# Designing a minibinder for a DUF1330 protein

The target is a DUF1330 domain-containing protein from Actinomycetota.

Target: MEDNQVTCIAVGILREMKDEAVFSEYRAVAADAIAKHGGTILIPPSPPTVLDGEDAPAAVVILEFPDKESAEAWRNDPELASVHDQRNAGVHMDILAVGL

Starting binder: SRRLSEEAVRELREAFRKAIVSLEPGIKAAKEVARKHGLDEQVVQSALWRYWWANPGLKKASEEEIDRVIDEFVEAVAAN

In silico complex, binder last:
């Protein structure tokens, strides 16, 4: 088994809880949806410690993907549309990918 | 690791049970417990989020399973 090179990090920034019950249901399917495209949840949603600045989001999540193409495939996979819709119905989360 | 008072343990357990029903009230309760007992609020909040996130089925779980998860949460708070 090779050491997989992670070249893309996706940061989820939880701006607002819209419907907690819906977000709670998303918890059960999030990891598998991410894994379909080679991703993992490196750090599950957690309240951040502010090191600098004043505008802390409610939570931050860190995902790893093999590359940016994989992260985009995860977001754009029509088979995952209901999973993404569920997440977006439950929270306002900005998700930003950086890397190659 | 820190020893938590029996009262802090009891109140942390109650806060987690509140989070099983509704996360935001549980977080608020846990922060109040942290302030009351001189615990690091960030540690308590982070532990609560971690164990809440990892256990989506607790609303329908047995009391034994709920208690096991709460024990882990309390131990995580005590260790930090």
């Amino acid at each position: 088994m090779e050491d997989n090179q992670v070249t893309c990090i996706a940061v989820g920034i939880l701006r607002e809880m819209k419907d907690e019950a819906v977000f709670s249901e998303y918890r059960a399917v999030a990891a598998d949806a991410i894994a379909k495209h080679g991703g993992t949840i490196l750090i599950p949603p957690s309240p951040p410690t502010v090191l600098d600045g004043e505008d802390a989001p409610a939570a931050v999540v860190i995902l790893e993907f093999p590359d940016k193409e994989s992260a985009e495939a995860w977001r754009n996979d029509p088979e995952l549309a209901s999973v993404h819709d569920q997440r977006n119905a439950g929270v306002h989360m900005d998700i930003l990918a950086v890397g190659l | 690791s820190r020893r938590l008072s029996e009262e802090a343990v009891r109140e942390l357990r109650e806060a987690f049970r509140k989070a099983i029903v509704s996360l935001e009230p549980g977080i608020k309760a846990a922060k109040e417990v942290a302030r009351k007992h001189g615990l690091d609020e960030q540690v308590v909040q982070s532990a609560l989020w971690r164990y809440w996130w990892a256990n989506p089925g607790l609303k329908k779980a047995s009391e034994e399973e709920i208690d096991r998860v709460i024990d882990e949460f309390v131990e995580a708070v005590a260790a930090n």

All structures and changes in binding here are computed, and none has been checked by measurement.

## Around target E20 and R27

Q: Binder L23 contacts target E20, W52 lies against target F23, S24 and R27, and P56 against target R27 and A28. What does L23K+W52E+P56Q do?

A: Predicted binding is sharply reduced, with no reliable pose. Losing the broad tryptophan ring is a plausible cause. The starting design remains the parent, the best design so far, on which each variant is built.

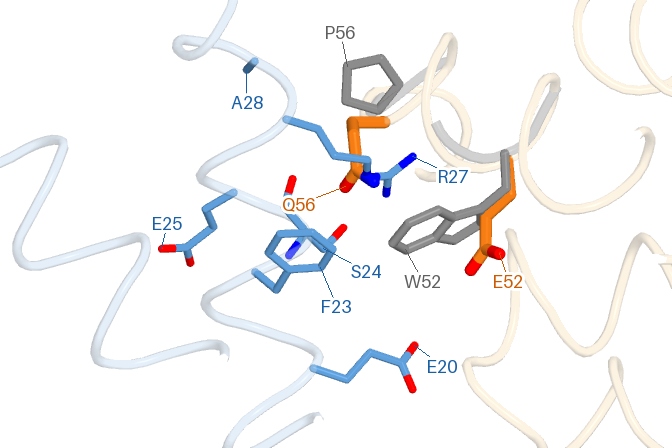
Binder P56Q and W52E on the parent's pose near target F23, S24, R27 and A28, with old side chains gray, new ones orange and target residues blue. In every panel, a dashed line is a polar contact in that particular model; the description keeps to bonds found in a majority of the models.

Q: Binder V21 grazes target E20, E24 grazes target M17 and E20, and A54 and K59 make no lasting contact. How does V21G+E24M+A54G+K59E fare?

A: It is predicted to be advantageous and becomes the parent. M24 packs against target M17 and E20, with a backbone hydrogen bond to the latter, and E59 brushes target S24 and R27. Binder Q45 and S46 now meet target P47, and W49 reaches target F23, though L23 loses its packing. Replacing an acid near target E20 with a greasy side chain may relieve repulsion.

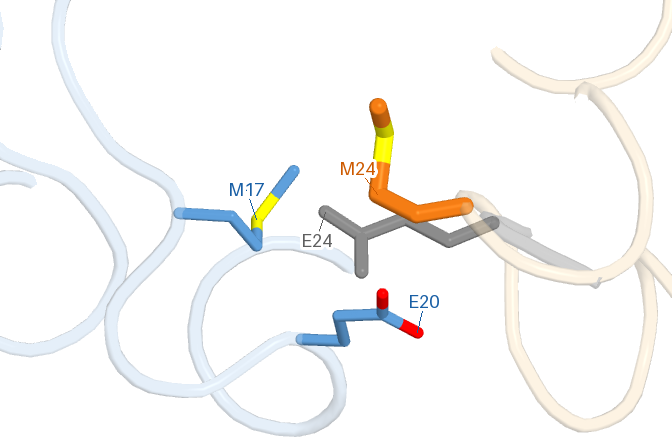
Binder E24M beside target M17 and E20.

## Helix 3 and target P47

Q: Binder S46 rests on target P47, and P56 on target R27 and A28. What follows from S46I+P56D?

A: The variant is expected to be a stronger binder, and both substitutions are carried forward. The partners stay the same, but isoleucine probably covers the proline ring better, and aspartate may complement the arginine's charge.

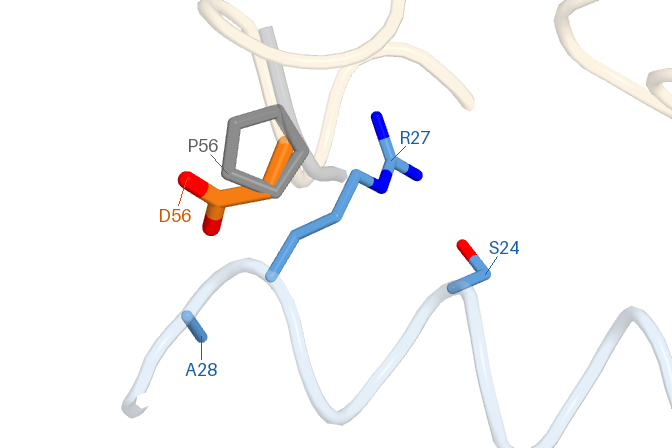
Binder P56D with target S24, R27 and A28.

Q: Binder Q45 skims target P47 and I46 packs against it. W49 covers target F23, P45, P47 and A59, while D56 meets target R27 and A28. What about Q45E+I46V+W49V+D56Q?

A: This is predicted to be severely damaging, and no convincing pose emerges. Valine cannot span the surface that tryptophan covers, making W49V the leading suspect.

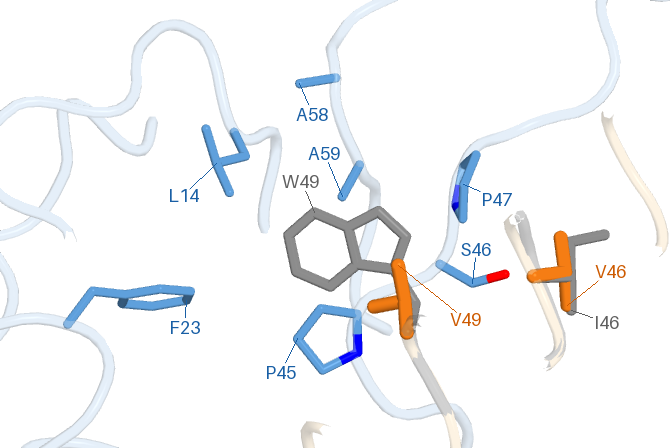
Binder W49V and I46V on the parent's pose, near target F23, P45, P47 and A59.

Q: Binder L23 bonds to target E20 through its backbone, Q45 and I46 adjoin target P47, and G57 grazes target R27. Where does L23K+Q45M+I46V+G57F land?

A: It is far inferior by the score, and its placement is uncertain. Lysine might be expected to suit the nearby glutamate, but both variants containing L23K fare badly. Phenylalanine may also strain a loop that relies on glycine's flexibility.

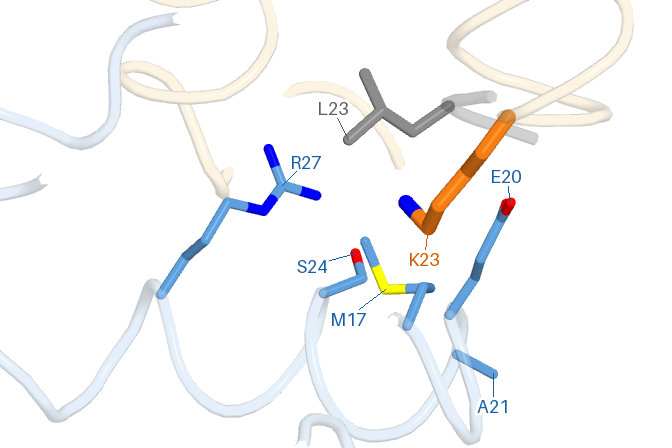
Binder L23K on the parent's pose, near target M17 and E20.

Q: Binder Q42 hydrogen-bonds to target T49 and the backbone of target P47 and P48. I46 sits on target P47, and D56 on target R27 and A28. What does Q42H+I46S+D56P do?

A: Predicted binding is reduced. H42 packs against and bonds to target T49 but loses the backbone bonds. The other two substitutions keep their partners yet undo an earlier gain, which may account for the decline.

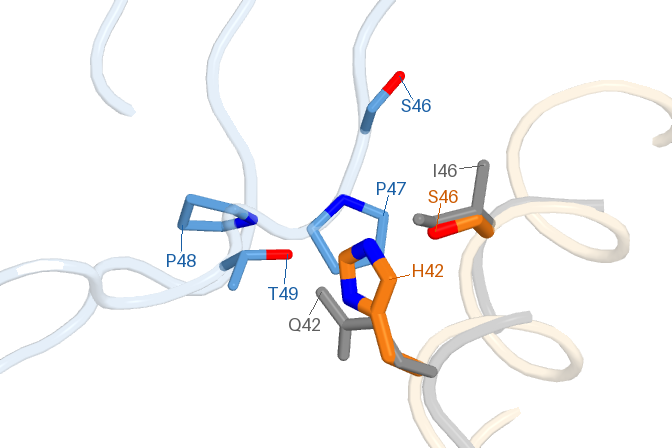
Binder Q42H and I46S with target S46, P47, P48 and T49.

Q: Binder Q42 has those same bonds, Q45 skims target P47, and L48 has no regular partner. How does Q42H+Q45D+L48V compare?

A: It is predicted to stabilize the complex and becomes the parent. H42 keeps the bond to target T49, H42 and D45 both pack against target P47, and W49 reaches target L14. Enclosing the proline may outweigh the lost backbone bonds. Histidine alone therefore seems an unlikely explanation for the previous decline.

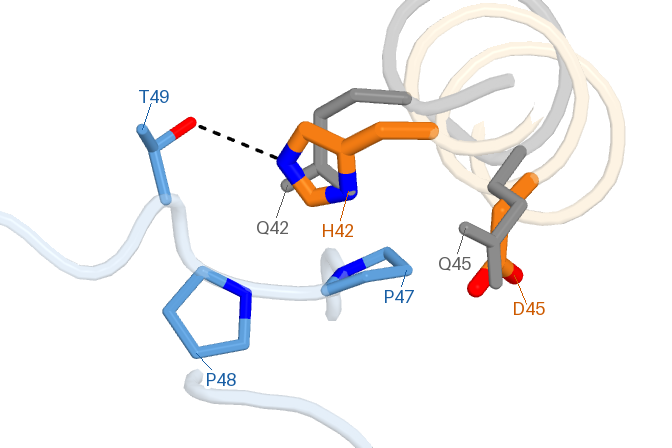
Binder Q42H and Q45D with target P47, P48 and T49.

Q: Binder L23 bonds to target E20, H42 and I46 flank target P47, H42 also bonds to target T49, and N55 brushes target R27. What comes of L23Y+H42Q+I46F+N55Y?

A: A much weaker binder is expected, with no dependable pose. Three new aromatic rings may crowd the interface, although their effects cannot be separated.

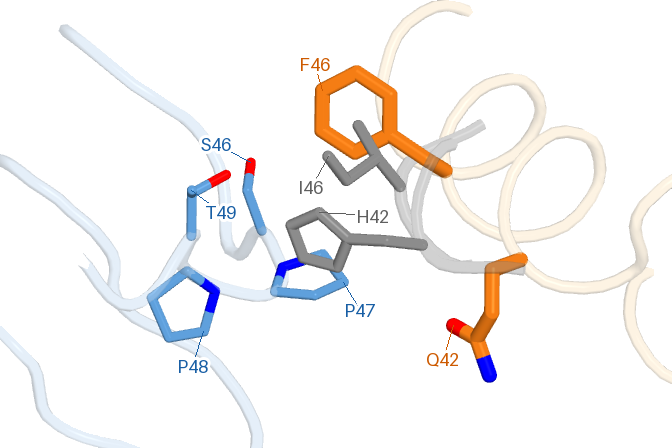
Binder I46F and H42Q with target S46, P47, P48 and T49.

## The aromatic end of helix 3

Q: Binder W53 contacts target F23, Y26, R27, A30, P44 and P45. N55 grazes target R27, and D56 lies against target R27 and A28. What happens with W53D+N55W+D56N?

A: The change is predicted to destabilize the complex greatly, and the binder sits differently. D53 forms a salt bridge with target R27, N56 moves to target P47, and W55 finds no steady partner. An ion pair apparently cannot replace a ring nestled among largely nonpolar residues.

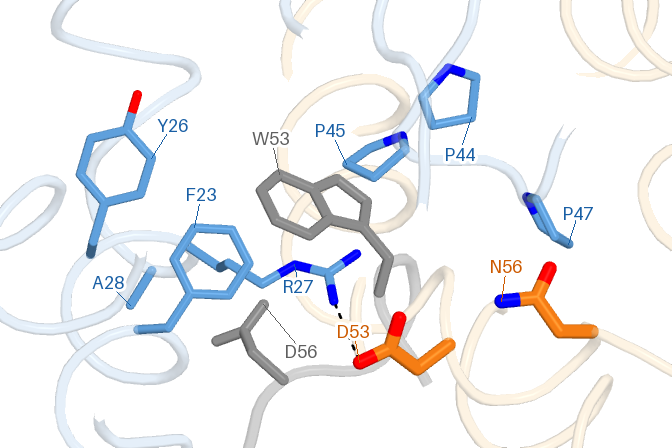
Binder W53D and D56N with target F23, Y26, R27, A28, P44, P45 and P47.

Q: Binder W53 occupies that same patch, and W52 covers target F23, S24 and R27, its backbone bonding to the arginine. What does W52Y+W53M do?

A: Predicted binding falls steeply, and no trustworthy pose is found. Both replacements retain hydrophobic character, so the size and shape of at least one tryptophan seem to matter.

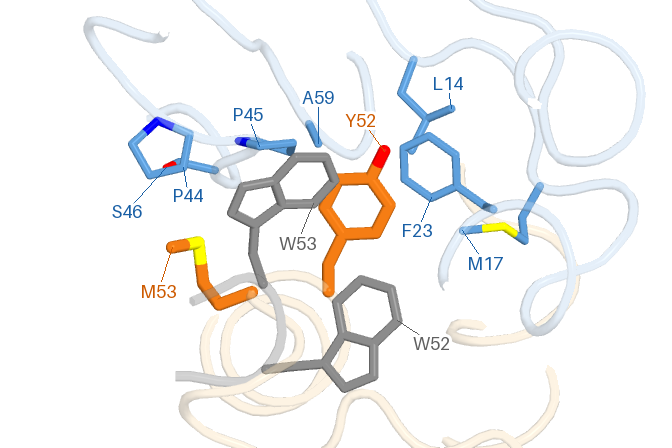
Binder W53M and W52Y, with target residues including F23, P44 and P45.

## Helix 2 and the flanks of the interface

Q: Binder M24 packs against target M17 and E20, I46 against target P47, and R50 makes no lasting contact. How does M24Q+I46S+R50A fare?

A: It is inferior by the score. Q24 retains methionine's contacts, A50 stays clear, and W49 picks up target S46, but the binder's new serine only grazes target P47. Less nonpolar cover at positions 24 and 46 is a likely reason.

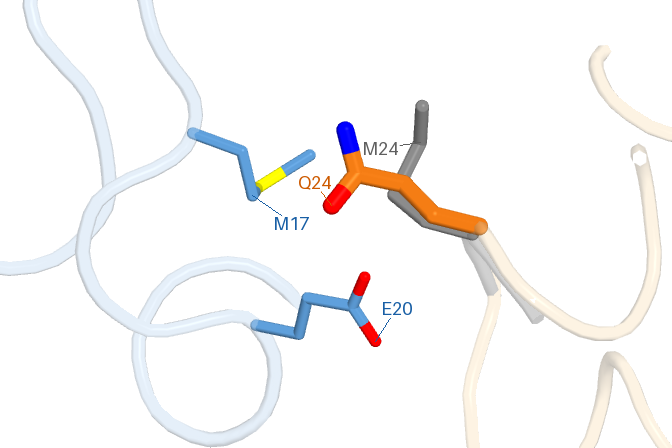
Binder M24Q beside target M17 and E20.

Q: Binder P25 lightly touches target E20, and I46 rests on target P47. What follows from P25K+I46Y?

A: The pair is predicted to be highly damaging, leaving the pose unresolved. Tyrosine, like phenylalanine earlier, may be too bulky at 46, though lysine could also contribute.

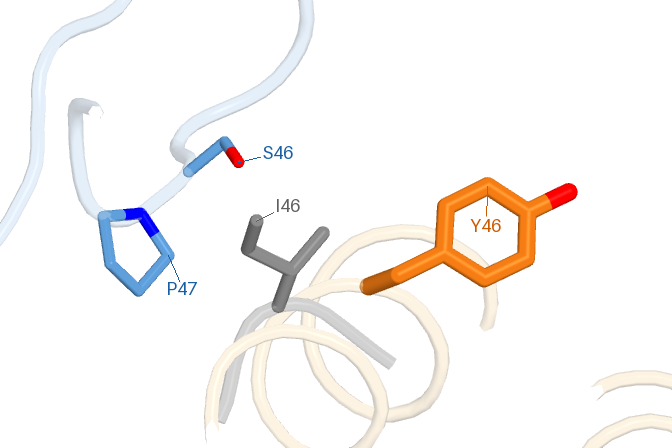
Binder I46Y on the parent's pose, beside target S46 and P47.

Q: Binder S22 brushes target E20, while M24 meets target M17 and E20 and bonds to the latter through its backbone. What about S22A+M24N?

A: Predicted binding is greatly reduced, without a credible pose. Asparagine is shorter and more polar than methionine, and alanine lacks the hydroxyl that can bond to target E20 and perhaps cap helix 2. Either loss could matter.

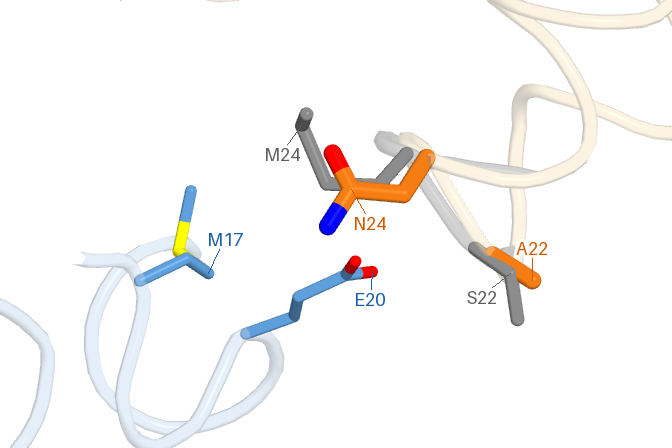
Binder M24N and S22A on the parent's pose, near target M17 and E20.

Q: Binder L23 bonds to target E20, I46 packs against target P47, and E59 skims target S24 and R27. Where does L23Y+I46V+E59K land?

A: It is expected to be a far weaker binder, and cannot be placed reliably. Tyrosine may fit poorly at 23, while valine offers the target proline less surface.

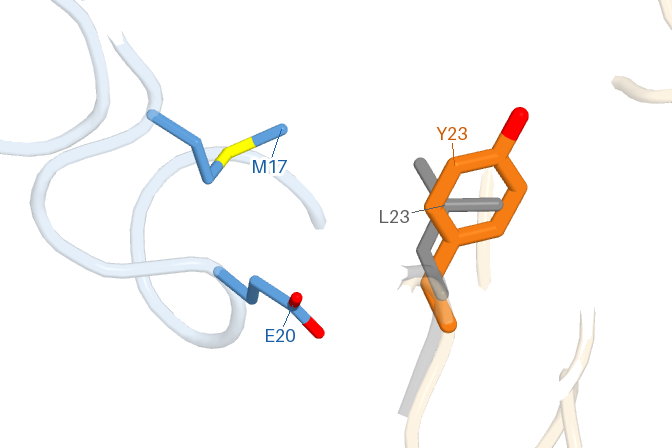
Binder L23Y on the parent's pose, near target M17 and E20.

Q: Binder L23 and P25 adjoin target E20, D45 lies on target P47, and N55 grazes target R27. What does L23R+P25R+D45L+N55Q do?

A: It is predicted to destabilize the complex severely, and no clear pose results. Again, positive charge near target E20 brings no evident benefit. Two long arginines may disturb the start of helix 2.

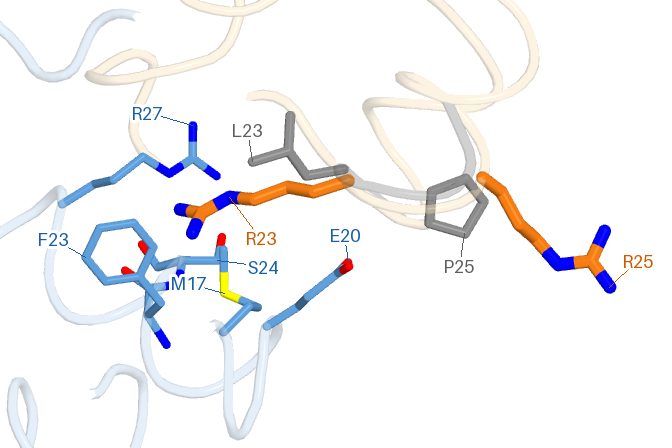
Binder L23R and P25R on the parent's pose, with target M17, E20, F23, S24 and R27.

Q: Binder L23 bonds to target E20, P25 brushes it, and E59 skims target S24 and R27. How does L23I+P25S+E59L compare?

A: Predicted binding is improved, making this the parent. I23 keeps the backbone bond, while S25 and L59 have no steady target partners. The contacts do not explain the gain.

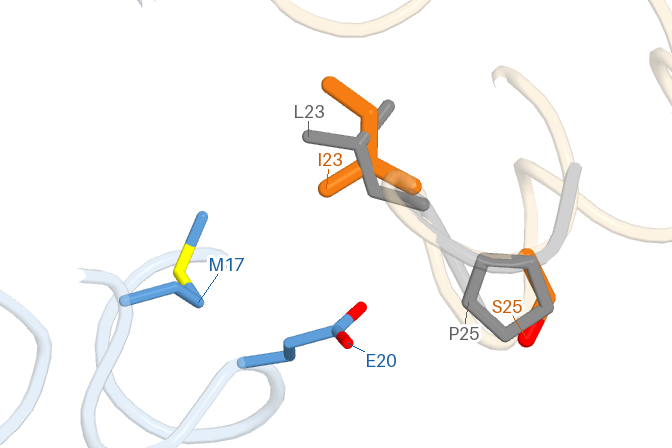
Binder L23I and P25S near target M17 and E20.

Q: Binder I46 packs against target P47, and the backbone of N55 bonds to target R27. What comes of I46V+N55D?

A: A weaker binder is expected, so the parent stays. V46 still meets target P47 and W49 gains target M17, but D55 only grazes target R27, and D56 loses its packing on target R27 and A28. The loop seems to loosen, though the smaller valine may share responsibility.

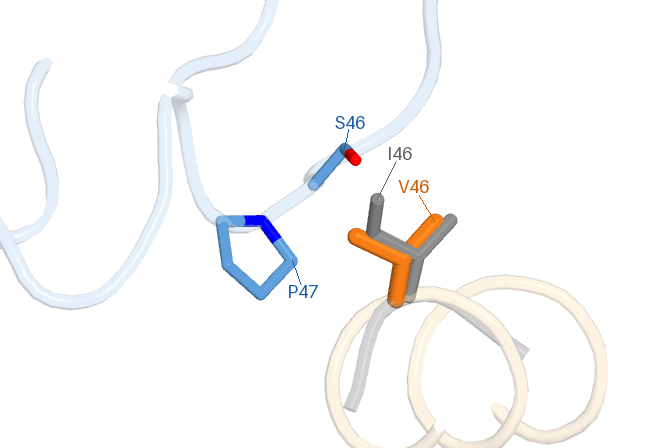
Binder I46V beside target S46 and P47.

## The whole interface

The best design is the L23I+P25S+E59L variant, with the earlier gains carried forward. It is far superior to the start by the score, and its interface is predicted with confidence.

Final binder: SRRLSEEAVRELREAFRKAIGSIMSGIKAAKEVARKHGLDEHVVDIAVWRYWWGNDGLLKASEEEIDRVIDEFVEAVAAN

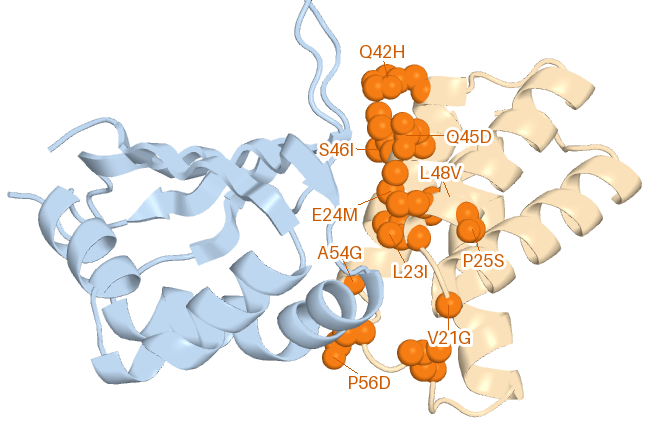
The final complex, with the target pale blue, the binder pale orange and side chains that differ from the start as orange spheres.

Substitutions always come in groups here, so preferences at single positions are inferences. The predictions favor three binder tryptophans, W49, W52 and W53, covering the target's surface around F23, R27 and P45. Every variant that replaces one is predicted to lose heavily.

Around target P47, they favor isoleucine at binder 46, with D45 alongside and H42 also bonding to target T49. At target M17 and E20, they favor methionine at binder 24, a hydroxyl at 22 and an aliphatic residue at 23, whose backbone bonds to the glutamate. Binder N55 and D56 suit the edge at target R27 and A28.

The predictions argue against smaller or aromatic residues at binder 46, lysine, arginine or tyrosine at 23, polar amides at 24, and giving up broad nonpolar packing for a salt bridge.